User: The target is ferrous iron transport protein A from Leptospira: MSKEFFVLSELPKDARGEIIEMKRESISDSFITELLELGLFPGANFKVLDKIESLGKMIVLTNGTKIGLRLLDCRFISVKVLEVDHS

The starting binder is a nanobody: DVQLVESGGGLVQAGGSLRVSCAASGRTSILKIMGWFRQAPGKEREFVAAINRSSGSTYYADSVKGRFTISRDSAKNTVYLQMNSLKPEDTAVYYCAALNFPDDDDYPHEELYIYWGQGTQVTVSS

In silico complex, binder last:
Amino acid sequence: MSKEFFVLSELPKDARGEIIEMKRESISDSFITELLELGLFPGANFKVLDKIESLGKMIVLTNGTKIGLRLLDCRFISVKVLEVDHS
Amino acid sequence: DVQLVESGGGLVQAGGSLRVSCAASGRTSILKIMGWFRQAPGKEREFVAAINRSSGSTYYADSVKGRFTISRDSAKNTVYLQMNSLKPEDTAVYYCAALNFPDDDDYPHEELYIYWGQGTQVTVSS
Repeated sequence: MSKEFFVLSELPKDARGEIIEMKRESISDSFITELLELGLFPGANFKVLDKIESLGKMIVLTNGTKIGLRLLDCRFISVKVLEVDHS
Repeated sequence: DVQLVESGGGLVQAGGSLRVSCAASGRTSILKIMGWFRQAPGKEREFVAAINRSSGSTYYADSVKGRFTISRDSAKNTVYLQMNSLKPEDTAVYYCAALNFPDDDDYPHEELYIYWGQGTQVTVSS
């Protein structure tokens, strides 16, 4: 079923995945609360819409909402990759 | 999701004033910074002004400092750009844009703006 586990920062544009956990000791409680309210929680599905490495940013789509994230924070979000429509 | 709609563009004489508005609708609570970009004919789109919706902190391109003022309404779903002392070089399509990244220093980077309006034309005659 699931494949290997990754951190969100490792995923390329157009990758689809599921959130497994967030490393709370490395991310502020207020930021975690904000992510949960936006729909980025363990079990949520997402798609990487863009990855702007020169600025250290990532944009993901989850639950119909486009969310901007810092790549440095995405190192602390564990994910699994879901099978894409094509390869 | 979020939609942005600009209004208030038009024709104005050099030295005049004009106010453009941007109304945000949908899931607007996610927006951190709203701002304005502009594109003159034959030129690249450029940053004009931005405001942090929560703190009210404002940011301006050097070319408009002292002439343009960005502000927000009390509900913070509408952003205004008051343009004074207008010059012919201010002629452009003005675009409203918004981003939801956590850091304010993202404001000048066009590629980080996730949501965009359709634009409103501002023409300054000499």

Where do they meet?

Expert: The site spans the target's helical residues Phe31, Glu34, Glu37, Leu38 and Leu55, and its strand residues Ile52, Lys57, Ile59 and Thr65 through Arg70. The nanobody reaches it with CDR1 and CDR3. Numbering runs sequentially along each chain, without an antibody scheme. All structures and effects here are model predictions, untested by experiment. Each mutant alters the binder and is compared with the parent sequence, the best design so far.

User: If I introduce phenylalanine in place of Leu112, in CDR3, does predicted binding go down?

Expert: Yes, it drops. The ring touches the target's Leu55 and Lys57, as leucine does, but the binder's Phe101 shifts from the target's Lys57 and Ile59 toward the Phe31 helix. The extra bulk may displace the loop.

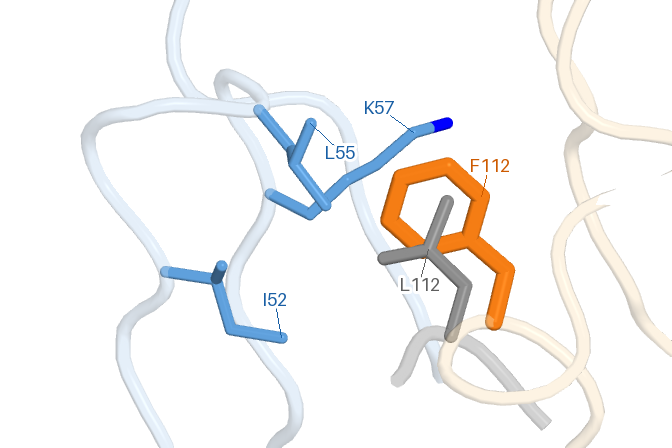
Phenylalanine in place of Leu112 near target Ile52, Leu55 and Lys57, with the old side chain gray, the new one orange and target residues blue. Here and below, any dashes link polar atoms that lie close in one sampled model; the description keeps to bonds found in a majority of the models.

User: Is proline in place of Asp103, arginine in place of His109 and serine in place of Tyr115 a predicted gain, loss or neutral change?

Expert: A loss. Proline gives up Asp103's salt bridges to the target's Lys57 and Arg70, and serine gives up Tyr115's packing and hydrogen bond with the target's Lys66. Arg109 still rests on the target's Leu55. Either missing anchor could be responsible.

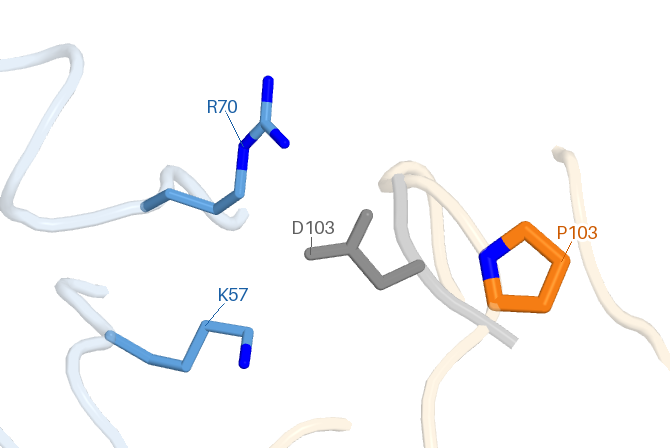
Proline in place of Asp103, with target Lys57 and Arg70.

User: Is predicted binding stronger or weaker with aspartate in place of both Asn100 and Phe101, leucine in place of Asp106 and tryptophan in place of Tyr115?

Expert: Much weaker, with no reliable bound structure. In the parent sequence, Asn100 hydrogen-bonds to the target's backbone at Lys66 and Gly68, Phe101 covers a largely nonpolar patch, and Asp106 pairs with the target's Lys57. Putting charge on that patch while removing a salt bridge is plausibly costly.

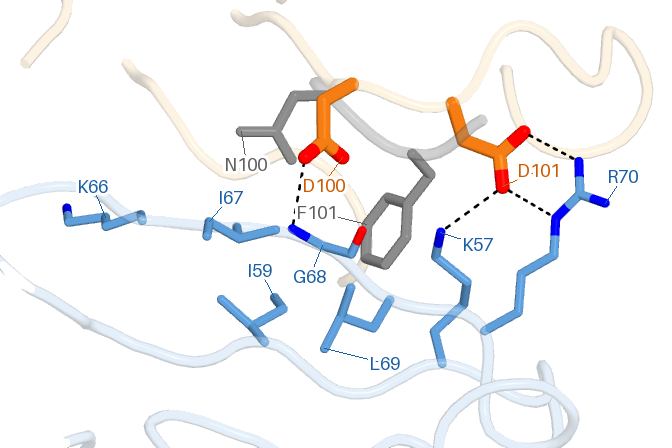
Aspartate in place of Phe101 and Asn100, with target Lys57, Ile59 and Lys66 through Arg70.

User: What is the predicted consequence of methionine in place of Asn100, tyrosine in place of Phe101, glutamine in place of Asp103 and isoleucine in place of His109?

Expert: Binding becomes far weaker, and the placement is too uncertain to read new contacts. Methionine lacks Asn100's hydrogen-bonding amide, and glutamine lacks the charge Asp103 offers the target's Lys57 and Arg70, though no single mutation can be blamed.

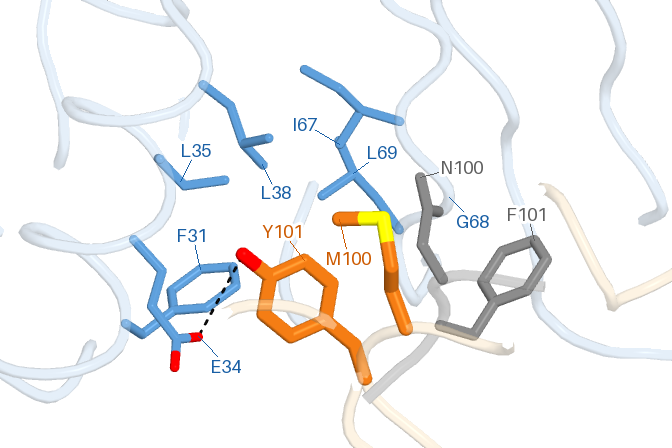
Tyrosine in place of Phe101 and methionine in place of Asn100, with target Phe31, Glu34, Leu38 and Ile67 through Leu69.

User: Is the target predicted to be held more firmly with histidine in place of Arg27, threonine in place of Asp103 and serine in place of Asp106?

Expert: No, less firmly. Arg27, in CDR1, hydrogen-bonds to the target's Glu37 backbone and Thr65, whereas histidine only grazes Glu37. The neutral threonine and serine lose the salt bridges to the target's Lys57 and Arg70, a likely cost on this basic surface.

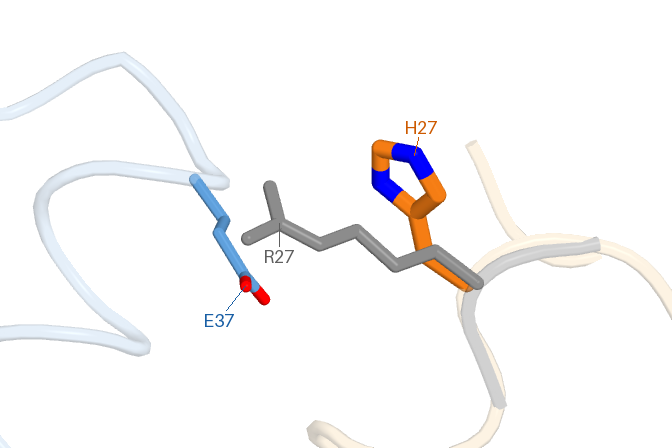
Histidine in place of Arg27 near target Glu37, with the old binder laid onto the new pose.

User: With asparagine in place of Arg27 and leucine in place of both Phe101 and Ile114, does predicted binding go down?

Expert: No, it goes up, and this becomes the parent sequence. Leu114 keeps isoleucine's contacts with the target's Ile59 and Lys66, adding Ile67 and a backbone hydrogen bond to Lys66. Leu101 holds the target's Gly68 and Leu69 but lets go of Lys57 and Ile59, while Asn27 only brushes its Thr65. A better fit at 114 may outweigh those losses, but the mutations come together.

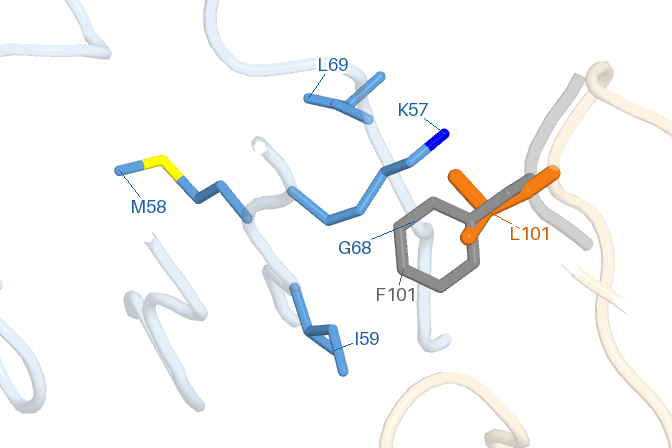
Leucine in place of Phe101, with target Lys57 through Ile59, Gly68 and Leu69.

User: How would you label tyrosine in place of Asp106: predicted gain, loss or neutral?

Expert: A large loss. Tyrosine lies against the target's Leu55 and Lys57, but the salt bridge to Lys57 is gone. As the only mutation, it suggests that aromatic packing is a poor substitute for a small acidic group here.

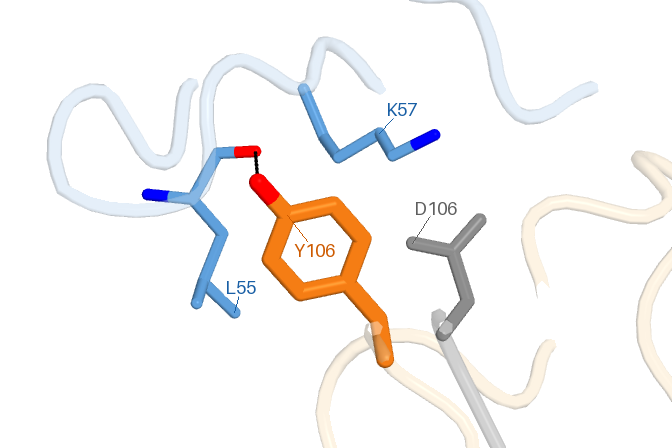
Tyrosine in place of Asp106, with target Leu55 and Lys57.

User: Stronger or weaker, by prediction, for glutamine in place of Asn100, aspartate in place of Glu111, isoleucine in place of Leu112 and phenylalanine in place of Leu114?

Expert: Far weaker, and no dependable pose emerges. In the parent sequence, Glu111 and Leu112 meet the target's Leu55, while Asn100 and Leu114 follow its strand around Lys66. Each swap looks mild, but together they change length, branching and bulk, perhaps spoiling a close fit.

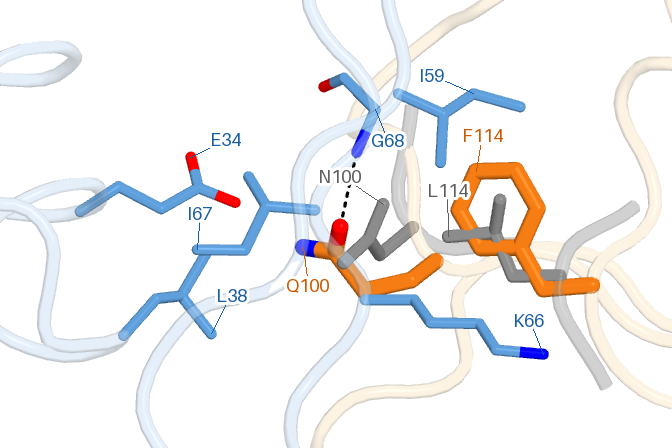
Phenylalanine in place of Leu114 and glutamine in place of Asn100, with target Leu38, Ile59 and Lys66 through Gly68.

User: What happens to predicted binding with glutamine in place of Asn100, tyrosine in place of Leu101 and serine in place of Glu111?

Expert: It becomes much weaker. Gln100 keeps the hydrogen bond to the target's Gly68 but loses the one to Lys66. Tyr101 leaves the target's Gly68 for Phe31 and a hydrogen bond with Glu34. Serine largely gives up Glu111's packing on the target's Ile52 and Leu55. The new contacts apparently cannot repay these losses.

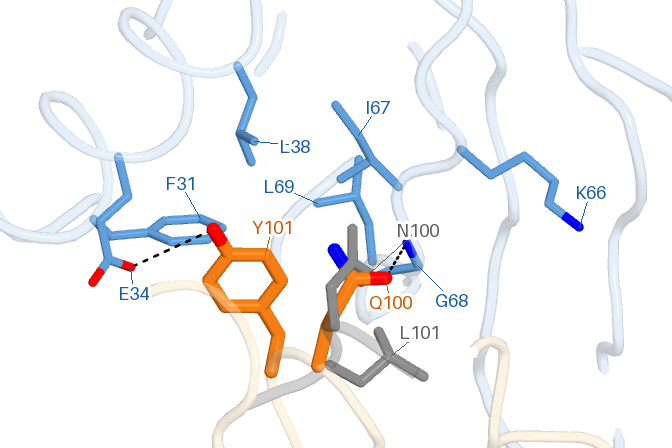
Tyrosine in place of Leu101 and glutamine in place of Asn100, with target Phe31, Glu34 and Lys66 through Leu69.

User: I'm curious whether arginine in place of Leu101, threonine in place of Asp103, asparagine in place of Asp106 and aspartate in place of Glu111 give a firmer predicted hold.

Expert: No, a far looser one, without a trustworthy pose. Both aspartates that pair with the target's Lys57 disappear, and arginine puts positive charge near that lysine and its neighbour Arg70. Attraction may turn into repulsion.

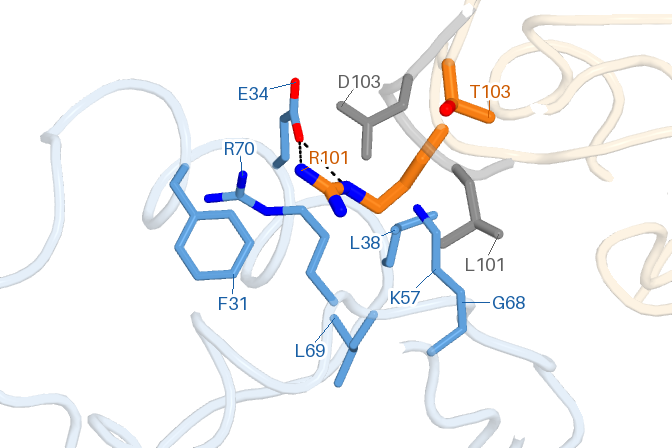
Arginine in place of Leu101 and threonine in place of Asp103, with target Lys57 and Gly68 through Arg70.

User: If I put aspartate in place of Asn100, glycine in place of Asp106 and serine in place of Tyr115, does predicted binding fall?

Expert: Yes, sharply, and the binder has no convincing placement. Aspartate cannot donate hydrogen bonds as Asn100's amide can, glycine cannot pair with the target's Lys57, and Tyr115's link to the target's Lys66 backbone may suffer too.

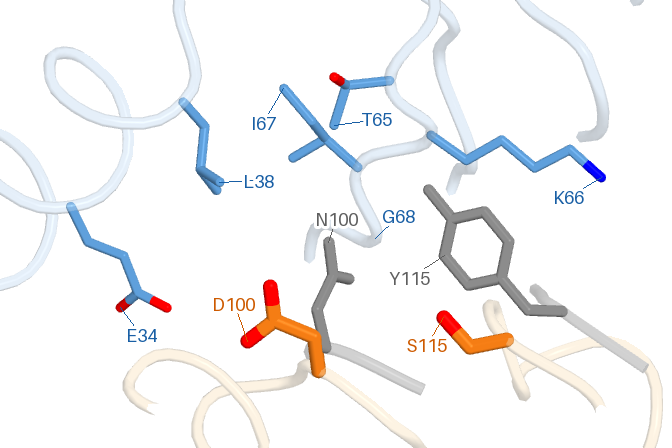
Aspartate in place of Asn100 and serine in place of Tyr115, with target Thr65 through Gly68.

User: Predicted gain, loss or neutral for phenylalanine in place of both Leu101 and Pro102, with tyrosine in place of His109?

Expert: Loss. Phe101 regains the target's Lys57 and Ile59, Phe102 reaches its Phe31 and Glu34 where proline has no lasting contact, and Tyr109 stays on its Leu55. These added contacts don't explain the drop; removing proline might loosen the loop.

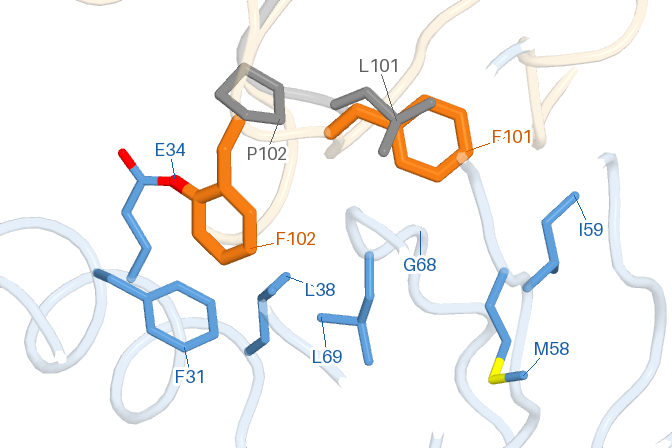
Phenylalanine in place of Leu101 and Pro102, with target Phe31, Glu34, Ile59, Gly68 and Leu69.

User: Take phenylalanine in place of Leu101 and Pro102 again, with arginine in place of Lys32 and glycine in place of Ser55. Is predicted binding stronger or weaker?

Expert: Weaker. Arginine keeps the charge of CDR1's Lys32 yet loses its salt bridge to the target's Glu34. Phe101 retains only the target's Gly68, and neither Phe102 nor CDR2's Gly55 makes steady contact. The missing bridge and thinner packing may both matter.

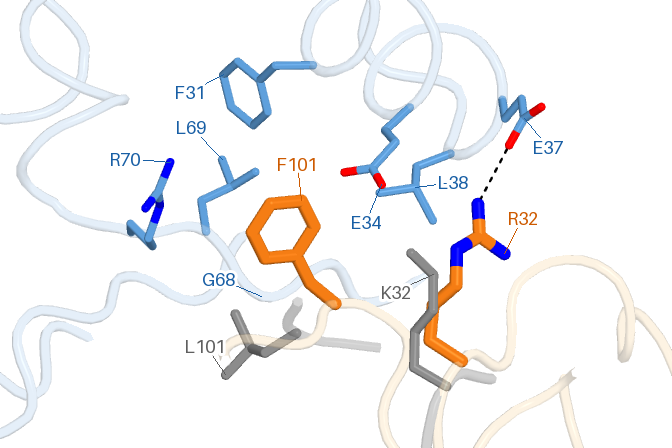
Phenylalanine in place of Leu101 and arginine in place of Lys32, with target Glu34, Glu37, Leu38, Gly68 and Leu69.

User: What consequence does arginine in place of Tyr115 have for predicted binding?

Expert: Binding becomes stronger, so the parent sequence now carries Arg115. Like tyrosine, it hydrogen-bonds to the target's Lys66 backbone. The binder's Asn100 trades its own bond to that backbone for packing on the target's Ile67. The improvement belongs to this mutation, though the contacts offer no clear reason.

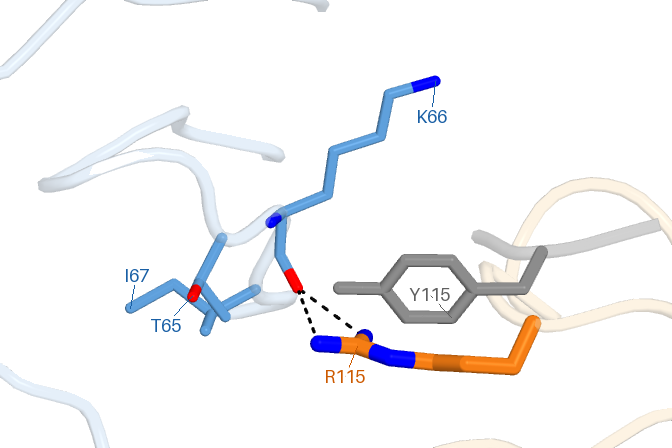
Arginine in place of Tyr115, with target Thr65, Lys66 and Ile67.

User: Would proline in place of Ile30, phenylalanine in place of Leu101, glutamate in place of Asp106 and lysine in place of Arg115 hold the target more firmly in the predictions?

Expert: No, much less firmly. Pro30 still touches the target's Leu38 and Glu106 still pairs with its Lys57. However, Phe101 loses the target's Leu69, and Lys115 loses the bond to its Lys66 backbone. Preserving charges appears insufficient.

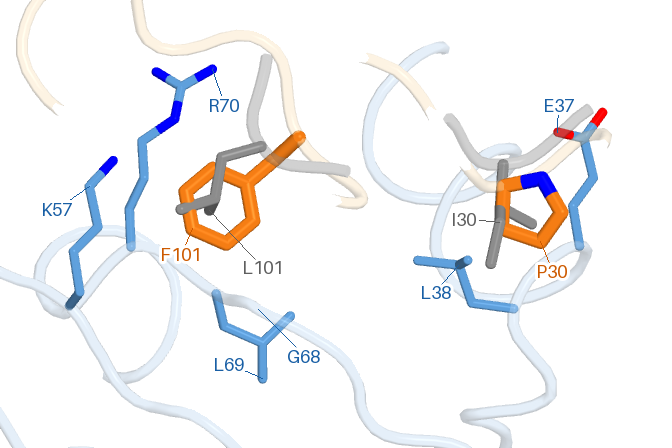
Phenylalanine in place of Leu101 and proline in place of Ile30, with target Leu38, Lys57, Gly68 and Leu69.

User: With tyrosine in place of Leu114, does predicted binding go down?

Expert: Yes, it drops steeply. Tyrosine reaches the target's Leu49 and hydrogen-bonds to its Asp50, but abandons its Ile67. Meanwhile the binder's Leu101 loses the target's Lys57 and Leu69. The larger ring probably pushes the loop out of position.

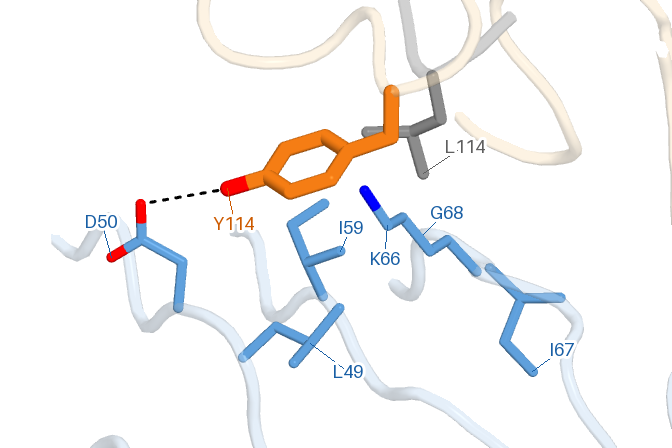
Tyrosine in place of Leu114, with target Leu49, Asp50, Ile59, Lys66 and Ile67.

User: Label glycine in place of Ser55, threonine in place of Asn100, aspartate in place of Pro102 and glutamate in place of Asp105: predicted gain, loss or neutral?

Expert: Gain, and all four enter the parent sequence. Thr100 gives up asparagine's hydrogen bond to the target's Gly68, Asp102 only skims its Arg70, and Gly55 and Glu105 have no steady contact. The benefit may be indirect: the binder's Leu101 adds the target's Phe31 and Arg70, and Asn27 gains a hydrogen bond to the target's Glu37.

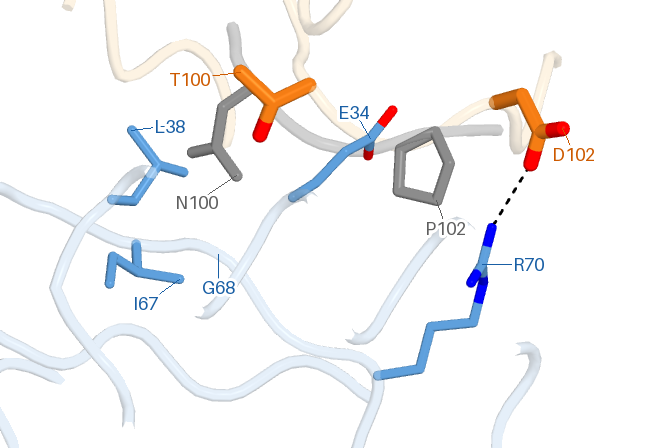
Threonine in place of Asn100 and aspartate in place of Pro102, with target Ile67, Gly68 and Arg70.

User: Is predicted binding stronger or weaker with leucine in place of Asp103, phenylalanine in place of His109, tryptophan in place of Glu111 and glutamine in place of Leu114?

Expert: Far weaker, with the pose left uncertain. Leucine cannot form Asp103's salt bridges, polar glutamine seems ill suited to the target's Ile59 and Ile67, and the larger rings may crowd its Ile52 and Leu55.

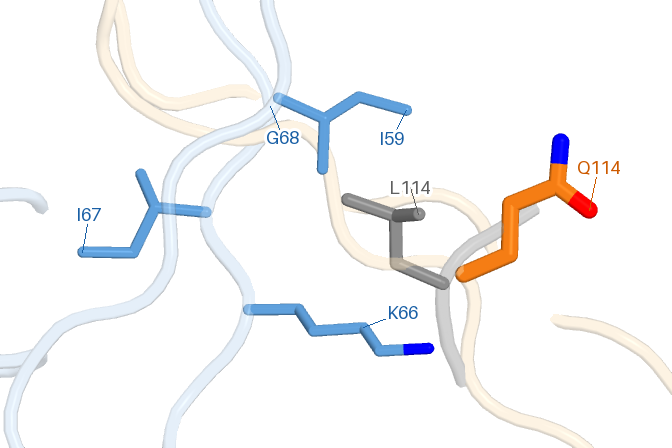
Glutamine in place of Leu114, laid onto the earlier design's pose, with target Ile59 and Lys66 through Gly68.

User: Which design comes out best, and what does this target want?

Expert: The best carries Asn27, Gly55, Thr100, Leu101, Asp102, Glu105, Leu114 and Arg115, and is predicted to bind far better than the start, with a confidently modelled interface: DVQLVESGGGLVQAGGSLRVSCAASGNTSILKIMGWFRQAPGKEREFVAAINRSGGSTYYADSVKGRFTISRDSAKNTVYLQMNSLKPEDTAVYYCAALTLDDDEDYPHEELYLRWGQGTQVTVSS

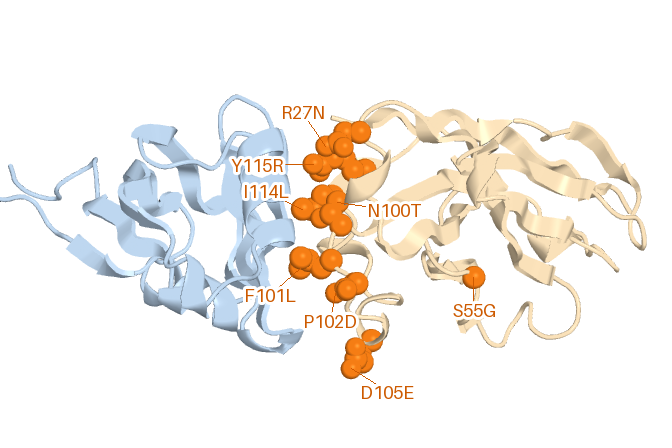
The whole final complex, target pale blue and binder pale orange, with side chains that differ from the start as orange spheres.

The predictions favor aspartates at binder positions 103 and 106, facing the target's Lys57 and Arg70. They favor leucine at 101 over the target's Gly68 and Leu69, at 112 against its Leu55, and at 114 against its Ile59 and Ile67. Arg115 holds the target's Lys66 backbone, while His109 and Glu111 pack on the target's Leu55 and Ile52. In CDR1, Asn27, Ile30 and Lys32 supply a hydrogen bond, nonpolar packing and a salt bridge to the target's helix from Glu34 to Leu38.

The clearest things to avoid are aromatic rings at 106, 112 and 114, each unfavorable as a lone mutation. Neutralizing Asp103 or putting charge at 101 also looks costly, though that evidence comes only from combined mutations.